The target was a hydrolase from Acidobacteriota.

Target sequence: MASKDNNSRRTIAVDFDGVIADYDGYKGVGVLGAPRGDVRDALALLRAEGWKIVIHTTRGHEEVGEYLRSNLIPHDEINSNSDYRTQGPKPVADVYWDDRAVCYSGDARSDIDRIRAFRTWSGRE

Starting nanobody (VHH), numbered sequentially along the chain: QVQLQESGGGLVQAGGSLRLSCAVSGITFSISVMYWYRQAPGKQRELVAIIDNRGYTEYADSAKGRFTISRDNTKNTVYLQMDNLKPEDTAVYYCNALRRFNHYWGQGTQVTVSS

All structures and binding outcomes described here came from computational prediction rather than measurement.

The first variant was Ile31→Leu + Tyr56→His + Phe101→Met. In the binder, Ile31 (CDR1) grazed target Ala48, Tyr56 (CDR2) lay against target Arg47 and Pro74, and Phe101 (CDR3) against target Ala42 and Leu45. The variant ranked better and became the parent sequence. Leu31 had no stable contact and His56 kept only Arg47, but Met101 extended along the target helix to Asp38 and Asp41, perhaps helped by its flexibility. The salt bridge to target Arg47 also passed from binder Asp52 to Glu58, and binder Asp52 and Arg54 settled against target Ala48 as Asn53 lost its hydrogen bond there. No single substitution could be credited.

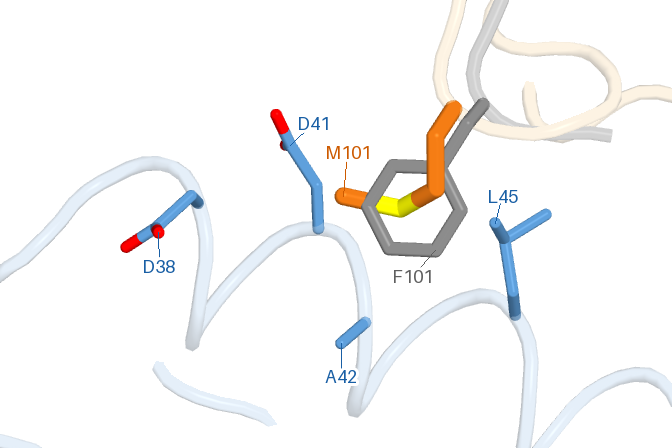
Phe101→Met beside target Asp38, Asp41, Ala42 and Leu45, with the old side chain gray, the new one orange and target residues blue. These views use one predicted model apiece and draw its polar contacts as dashes; only those that persist from model to model count as bonds in the text.

Tyr35→Ala + Leu98→Gln altered a CDR1 tyrosine that hydrogen-bonded to target Asp41 and a CDR3 leucine that rested on target Asp41 and Leu45. Predicted affinity fell sharply, and no reliable complex was obtained. Alanine cannot supply the hydrogen bond, and glutamine brings a polar amide to a partly hydrophobic contact; either could have been responsible.

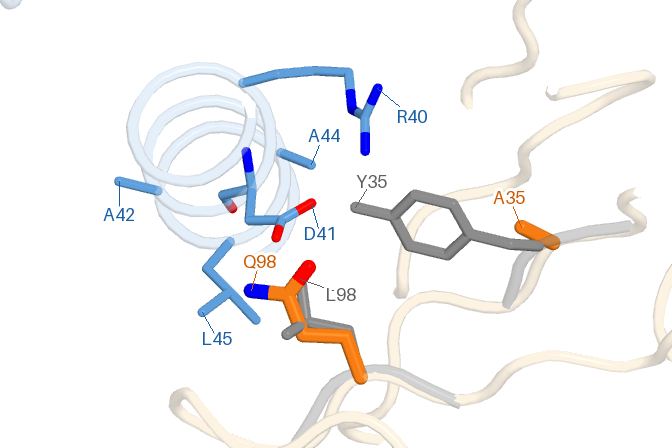
Leu98→Gln and Tyr35→Ala, overlaid on the parent pose, near target Arg40, Asp41, Ala44 and Leu45.

In Asn53→Met + Glu58→Lys, both sites were in CDR2. Asn53 only brushed target Ala48, whereas Glu58 paired with target Arg47 and contacted target Leu72. The combination was predicted to be severely damaging, leaving the binding mode uncertain. The charge reversal was the likelier cause, since it would turn attraction to Arg47 into repulsion.

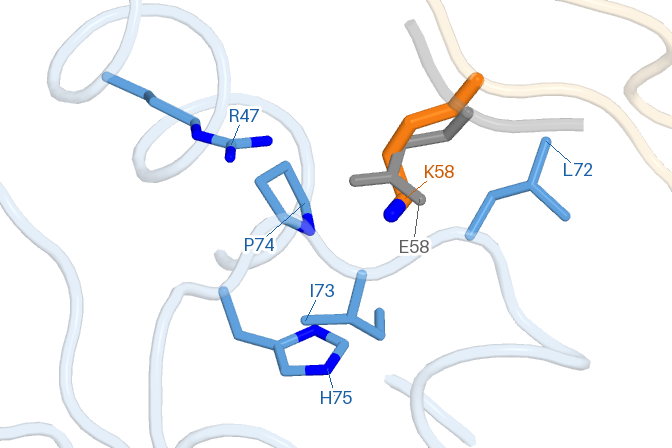
Glu58→Lys near target Arg47, Leu72, Ile73 and Pro74.

Val33→Leu + Met101→Glu replaced the CDR1 valine lying on target Ala44 and Leu45 and the methionine spanning target Asp38, Asp41, Ala42 and Leu45. This variant ranked far worse and could not be placed with confidence. Glutamate would face the target's aspartates with a like charge, and the longer leucine may have crowded the helix.

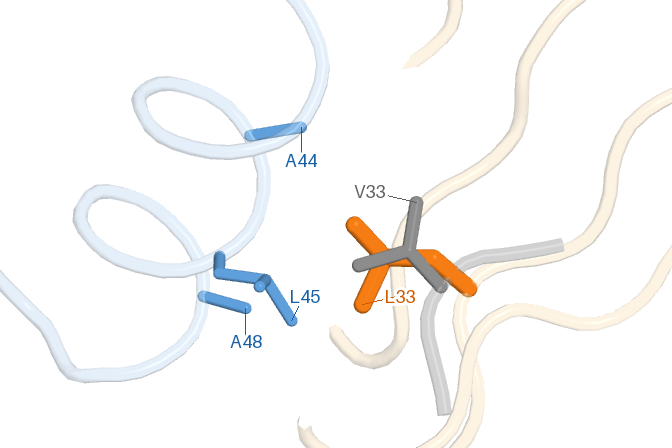
Val33→Leu near target Ala44, Leu45 and Ala48.

Arg54→Phe + His56→Tyr changed the CDR2 residues that met target Ala48 and Gly50, and target Arg47, respectively. Predicted affinity fell. Phe54 retained Ala48 but not Gly50, and Tyr56 contacted Arg47 without recovering Pro74. Binder Asp61 gained a hydrogen bond to target Ser70, which evidently did not compensate. A rigid, nonpolar ring may suit the end of the target helix less well than arginine, although the reversion at 56 could also have contributed.

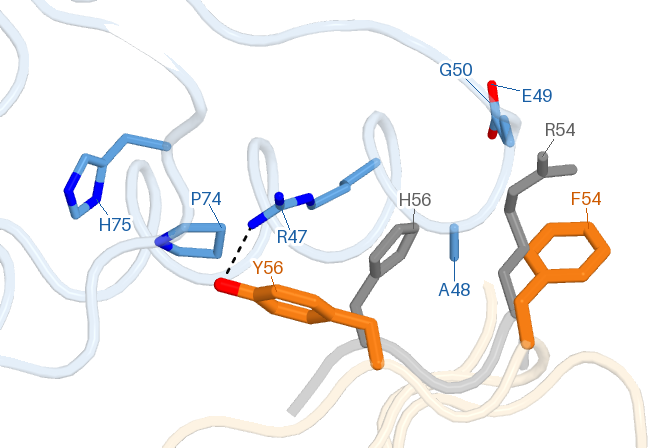
Arg54→Phe and His56→Tyr near target Arg47, Ala48, Gly50 and Pro74.

The substitutions Asp52→Phe + Leu98→Arg affected the CDR2 contact with target Ala48 and the CDR3 contact with target Asp41 and Leu45. They were predicted to be highly damaging, with no dependable pose. Arginine could in principle pair with Asp41, but it would probably cover Leu45 poorly, and phenylalanine added considerable bulk next to the helix.

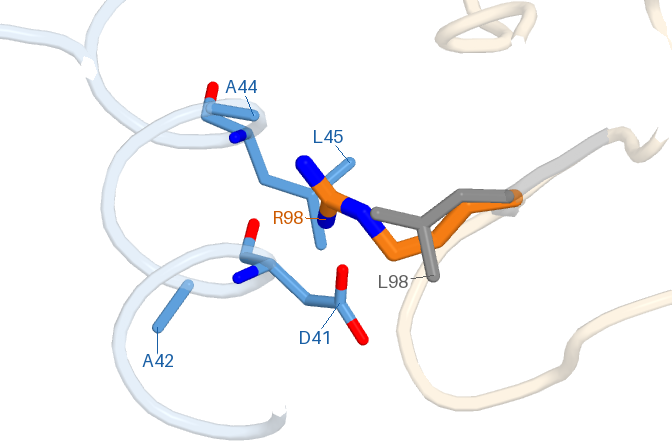
Leu98→Arg, overlaid on the parent pose, near target Asp41, Ala42, Ala44 and Leu45.

Thr28→Ile + Gly55→Leu involved a CDR1 and a CDR2 position, neither in stable contact with the target. The pair was predicted to be tolerated, ranking about level with the parent sequence, which was retained. Neither new side chain engaged the target, so the added hydrophobic surface presumably had nothing to bury itself against.

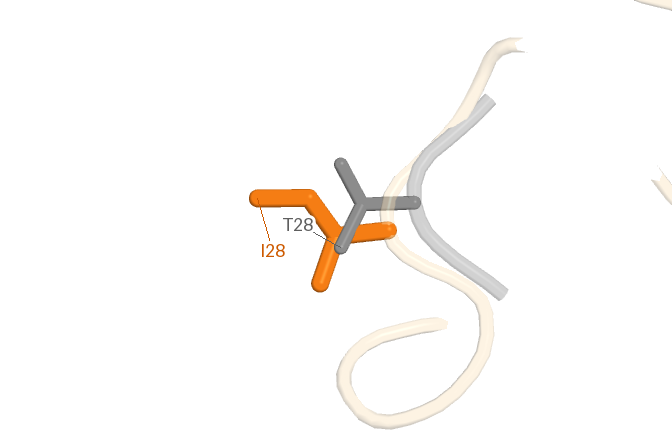
Thr28→Ile, with no target residue near enough to be drawn.

Arg54→Leu + His103→Tyr exchanged the arginine on target Ala48 and Gly50 and a CDR3 histidine hydrogen-bonded to target Asp41. The variant ranked worse. Tyr103 kept the hydrogen bond and also leaned on Asp41, while binder Met101 lost its contact with that residue, possibly displaced by the larger ring. Leu54, like Phe54, failed to reach Gly50, again suggesting that arginine fitted this edge better.

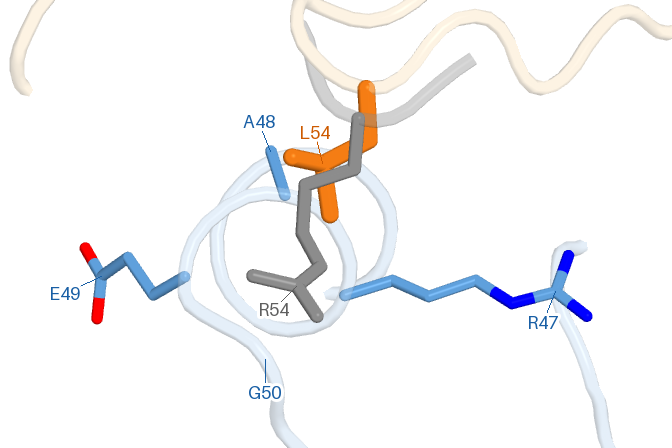
Arg54→Leu near target Arg47, Ala48, Glu49 and Gly50.

Ser32→Leu + His103→Asn combined a CDR1 site that had no lasting target contact with another change to the histidine bonded to target Asp41. Predicted affinity rose, and this variant became the parent sequence. Asn103 preserved the hydrogen bond, and binder Tyr35 added packing against Asp41. Leu32 did not engage the target, so any contribution from it was probably indirect, perhaps through the shape of the loop.

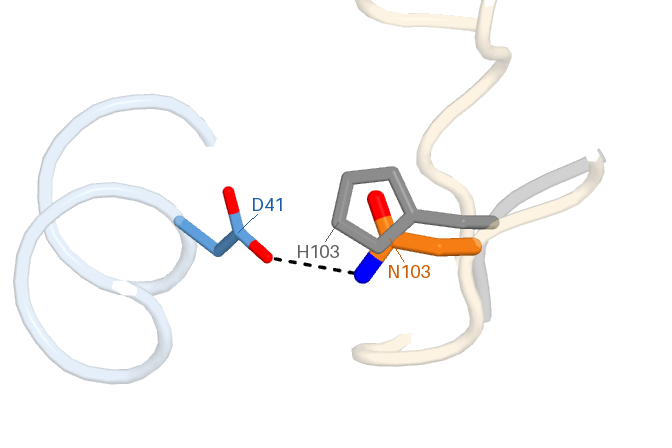
His103→Asn beside target Asp41.

Val33→Ile + Asp52→Ser + His56→Ile altered the binder residues touching target Ala44, Ala48 and Arg47, respectively. Predicted affinity dropped steeply, and the model gave no trustworthy arrangement. As with Leu33, a larger side chain may not have fitted over Ala44, but the simultaneous CDR2 changes prevented a firm assignment.

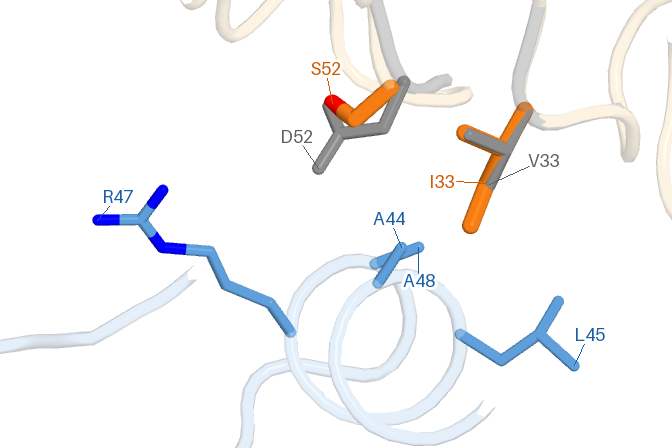
Val33→Ile and Asp52→Ser, overlaid on the parent pose, near target Ala44, Leu45, Arg47 and Ala48.

In Tyr35→Ile + Asn53→Arg + Arg54→Gly, the original tyrosine bonded to and packed against target Asp41, the asparagine skimmed target Ala48, and the arginine covered target Ala48 and Gly50. The set ranked much worse and had no well-defined pose. Isoleucine lacks a hydrogen-bonding group and glycine a side chain, and an arginine one position earlier apparently could not make up for these losses.

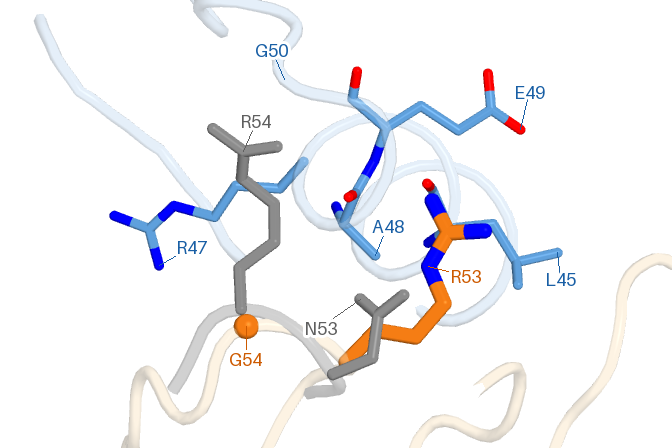
Arg54→Gly and Asn53→Arg, overlaid on the parent pose, near target Arg47, Ala48, Glu49 and Gly50.

Tyr35→Trp + Asp52→Tyr + Tyr59→Met replaced the binder's partners of target Asp41 and Ala48, along with a CDR2 tyrosine in marginal contact with target Arg69 and Leu72. The variant was predicted to be strongly damaging. Trp35 lay against Arg40 and Leu72 with no bond to Asp41, Tyr52 met Ala44 and Arg47, and Met59 only grazed Leu72. Binder Val33, Ile50 and Arg54 lost their contacts with target Ala44, Leu72 and Ala48, respectively. The larger rings seemed to have made new contacts by pushing established ones apart.

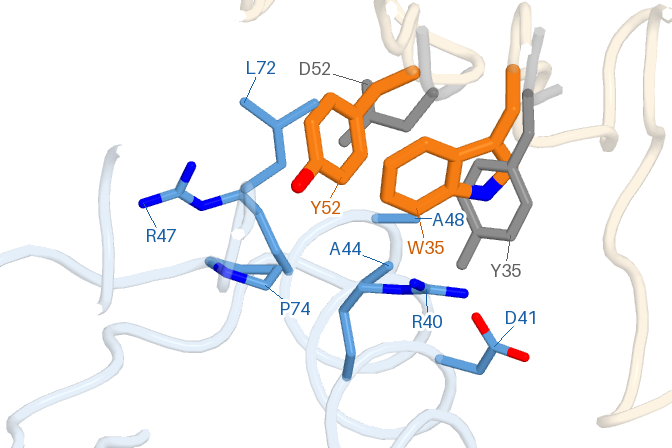
Tyr35→Trp and Asp52→Tyr near target Arg40, Asp41, Ala44, Arg47, Ala48 and Leu72.

Met34→Leu + Asp52→Thr + Met101→Phe changed a CDR1 residue with no stable target contact, the aspartate on target Ala48, and the methionine lying along target Asp38 to Leu45. It ranked far below the parent sequence, without a credible complex. Phe101 had been compatible with the starting pose, so suspicion fell more on the β-branched threonine or on a disturbance of the binder's core at position 34.

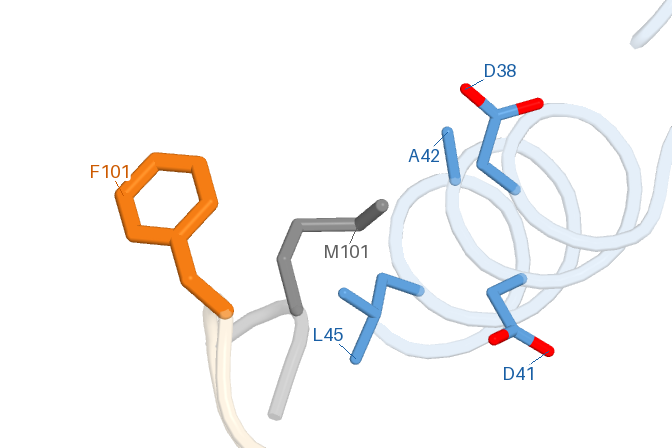
Met101→Phe, overlaid on the parent pose, near target Asp38, Asp41, Ala42 and Leu45.

Arg100→Glu + Asn103→His lay within CDR3, where Arg100 made slight contact with target Leu45 and Asn103 hydrogen-bonded to target Asp41. The pair was predicted to be advantageous and was adopted as the parent sequence. Glu100 remained peripheral, the restored His103 kept the hydrogen bond, and binder Tyr35 lost its extra packing on Asp41. These contacts did not explain the gain. Because position 103 had now changed in both directions in favored variants, the accompanying substitutions at 32 and 100 may have mattered more.

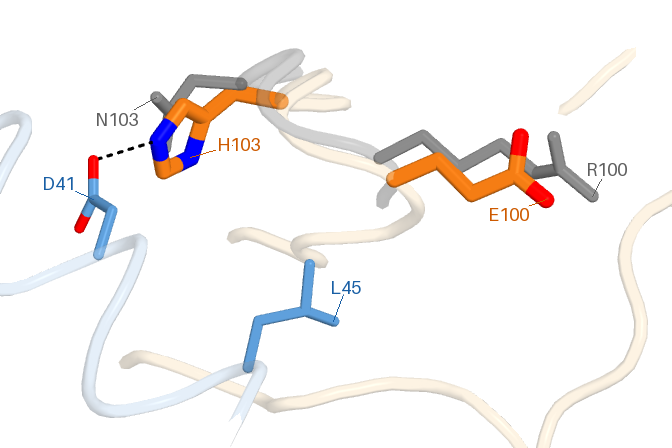
Asn103→His and Arg100→Glu near target Asp41 and Leu45.

Asp52→Ser + Glu58→Gly + Leu98→Phe substituted the binder residues that contacted target Ala48, target Arg47 and Leu72, and target Asp41 and Leu45, respectively. A large fall in predicted affinity followed, and the pose was unresolved. The variant removed both acidic side chains that had at some point paired with Arg47, a plausible cause, though Phe98 might also have fitted poorly.

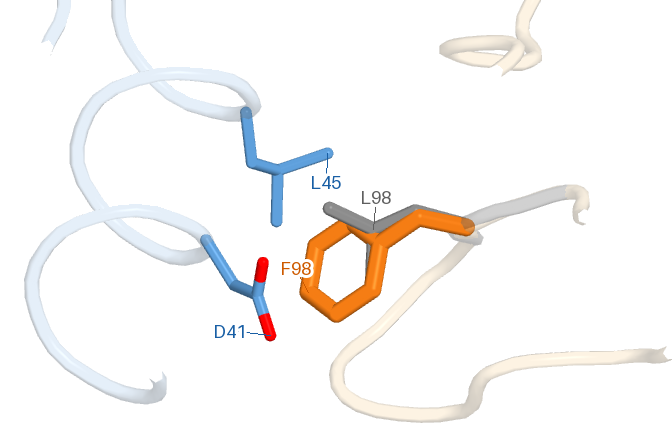
Leu98→Phe, overlaid on the parent pose, near target Asp41 and Leu45.

Ile50→Thr + Leu98→Phe paired the same CDR3 change, over target Asp41 and Leu45, with replacement of the CDR2 isoleucine resting on target Leu72. This variant ranked far worse, and its placement was unreliable. Threonine would offer Leu72 a smaller, more polar surface. The recurrence of Phe98 suggested that hydrophobicity alone was insufficient at that position and that shape also mattered.

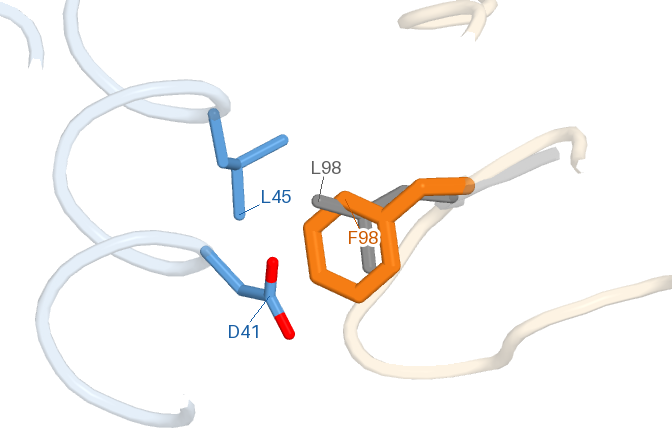
Leu98→Phe near target Asp41 and Leu45.

Tyr35→Met + Arg54→Tyr replaced the hydrogen-bond donor to target Asp41 and an arginine that, in the current parent sequence, bonded to the backbone of target Ala48 and Glu49 while packing on Ala48 and Gly50. Predicted affinity declined. Met35 made only glancing contact with Asp41, and Tyr54 kept the packing but not the backbone bonds. Loss of hydrogen bonding at both sites was the likely reason, as arginine is well suited to the exposed carbonyls at the end of a helix.

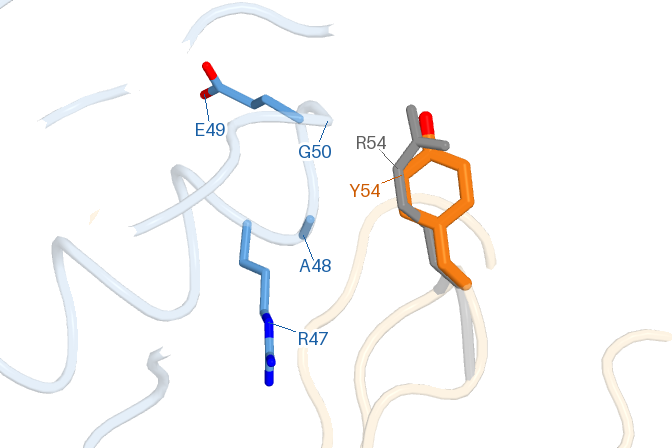
Arg54→Tyr near target Arg47, Ala48, Glu49 and Gly50.

Arg54→Gly + Leu98→Lys removed the same arginine from target Ala48, Glu49 and Gly50, and the leucine from target Asp41 and Leu45. The result was predicted to be very damaging, and no convincing complex emerged. Glycine could replace none of the arginine's side-chain interactions, and lysine, like Arg98, probably sacrificed more at Leu45 than its charge could recover at Asp41.

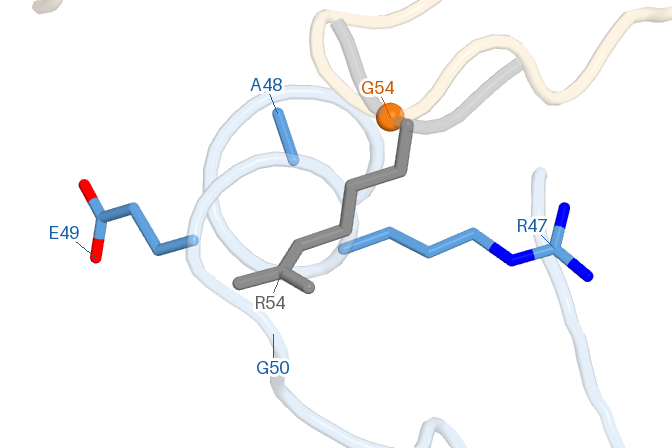
Arg54→Gly, overlaid on the parent pose, near target Arg47, Ala48, Glu49 and Gly50.

The best design was the parent sequence produced by Arg100→Glu + Asn103→His. Relative to the start it carried Ile31→Leu + Ser32→Leu + Tyr56→His + Arg100→Glu + Phe101→Met. It ranked far better than the starting nanobody, although its predicted interface was only moderately confident.

Its sequence was: QVQLQESGGGLVQAGGSLRLSCAVSGITFSLLVMYWYRQAPGKQRELVAIIDNRGHTEYADSAKGRFTISRDNTKNTVYLQMDNLKPEDTAVYYCNALREMNHYWGQGTQVTVSS

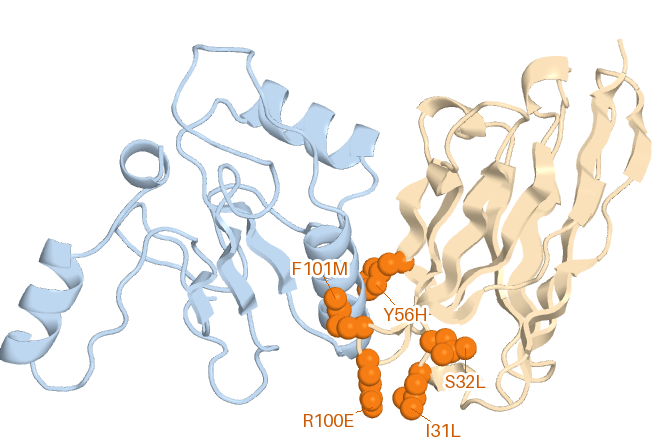
The final complex, with the target pale blue, the binder pale orange and side chains differing from the start shown as orange spheres.

Overall, the predictions favored a binder that followed the target helix from Asp41 to Ala48 and also covered target Leu72. Target Asp41 was best met by hydrogen-bond donors, namely binder Tyr35 and histidine or asparagine at 103. The nonpolar face formed by target Ala42, Ala44 and Leu45 suited the moderately sized aliphatic side chains of binder Val33, Leu98 and Met101. Target Arg47 called for an acidic partner, supplied by binder Glu58, with His56 alongside. At the end of the helix, binder Asp52 lay on target Ala48 and binder Arg54 bonded to the backbone. Binder Leu47 and Ile50 covered target Leu72, and framework Tyr37 and Asp61 hydrogen-bonded to target Arg40 and Ser70, although Asp61 lay near the like charge of target Glu66.

The predictions disfavored variants with extra bulk at binder position 33, a positive charge at 58, a negative charge at 101, a polar residue at 50, or any tested replacement of Tyr35, Asp52, Arg54 or Leu98. Because every variant combined substitutions, these preferences remained inferences. The safest course they indicated was to preserve the hydrogen bonds, the salt bridge and the close aliphatic fit, and to seek gains at the margins of the interface.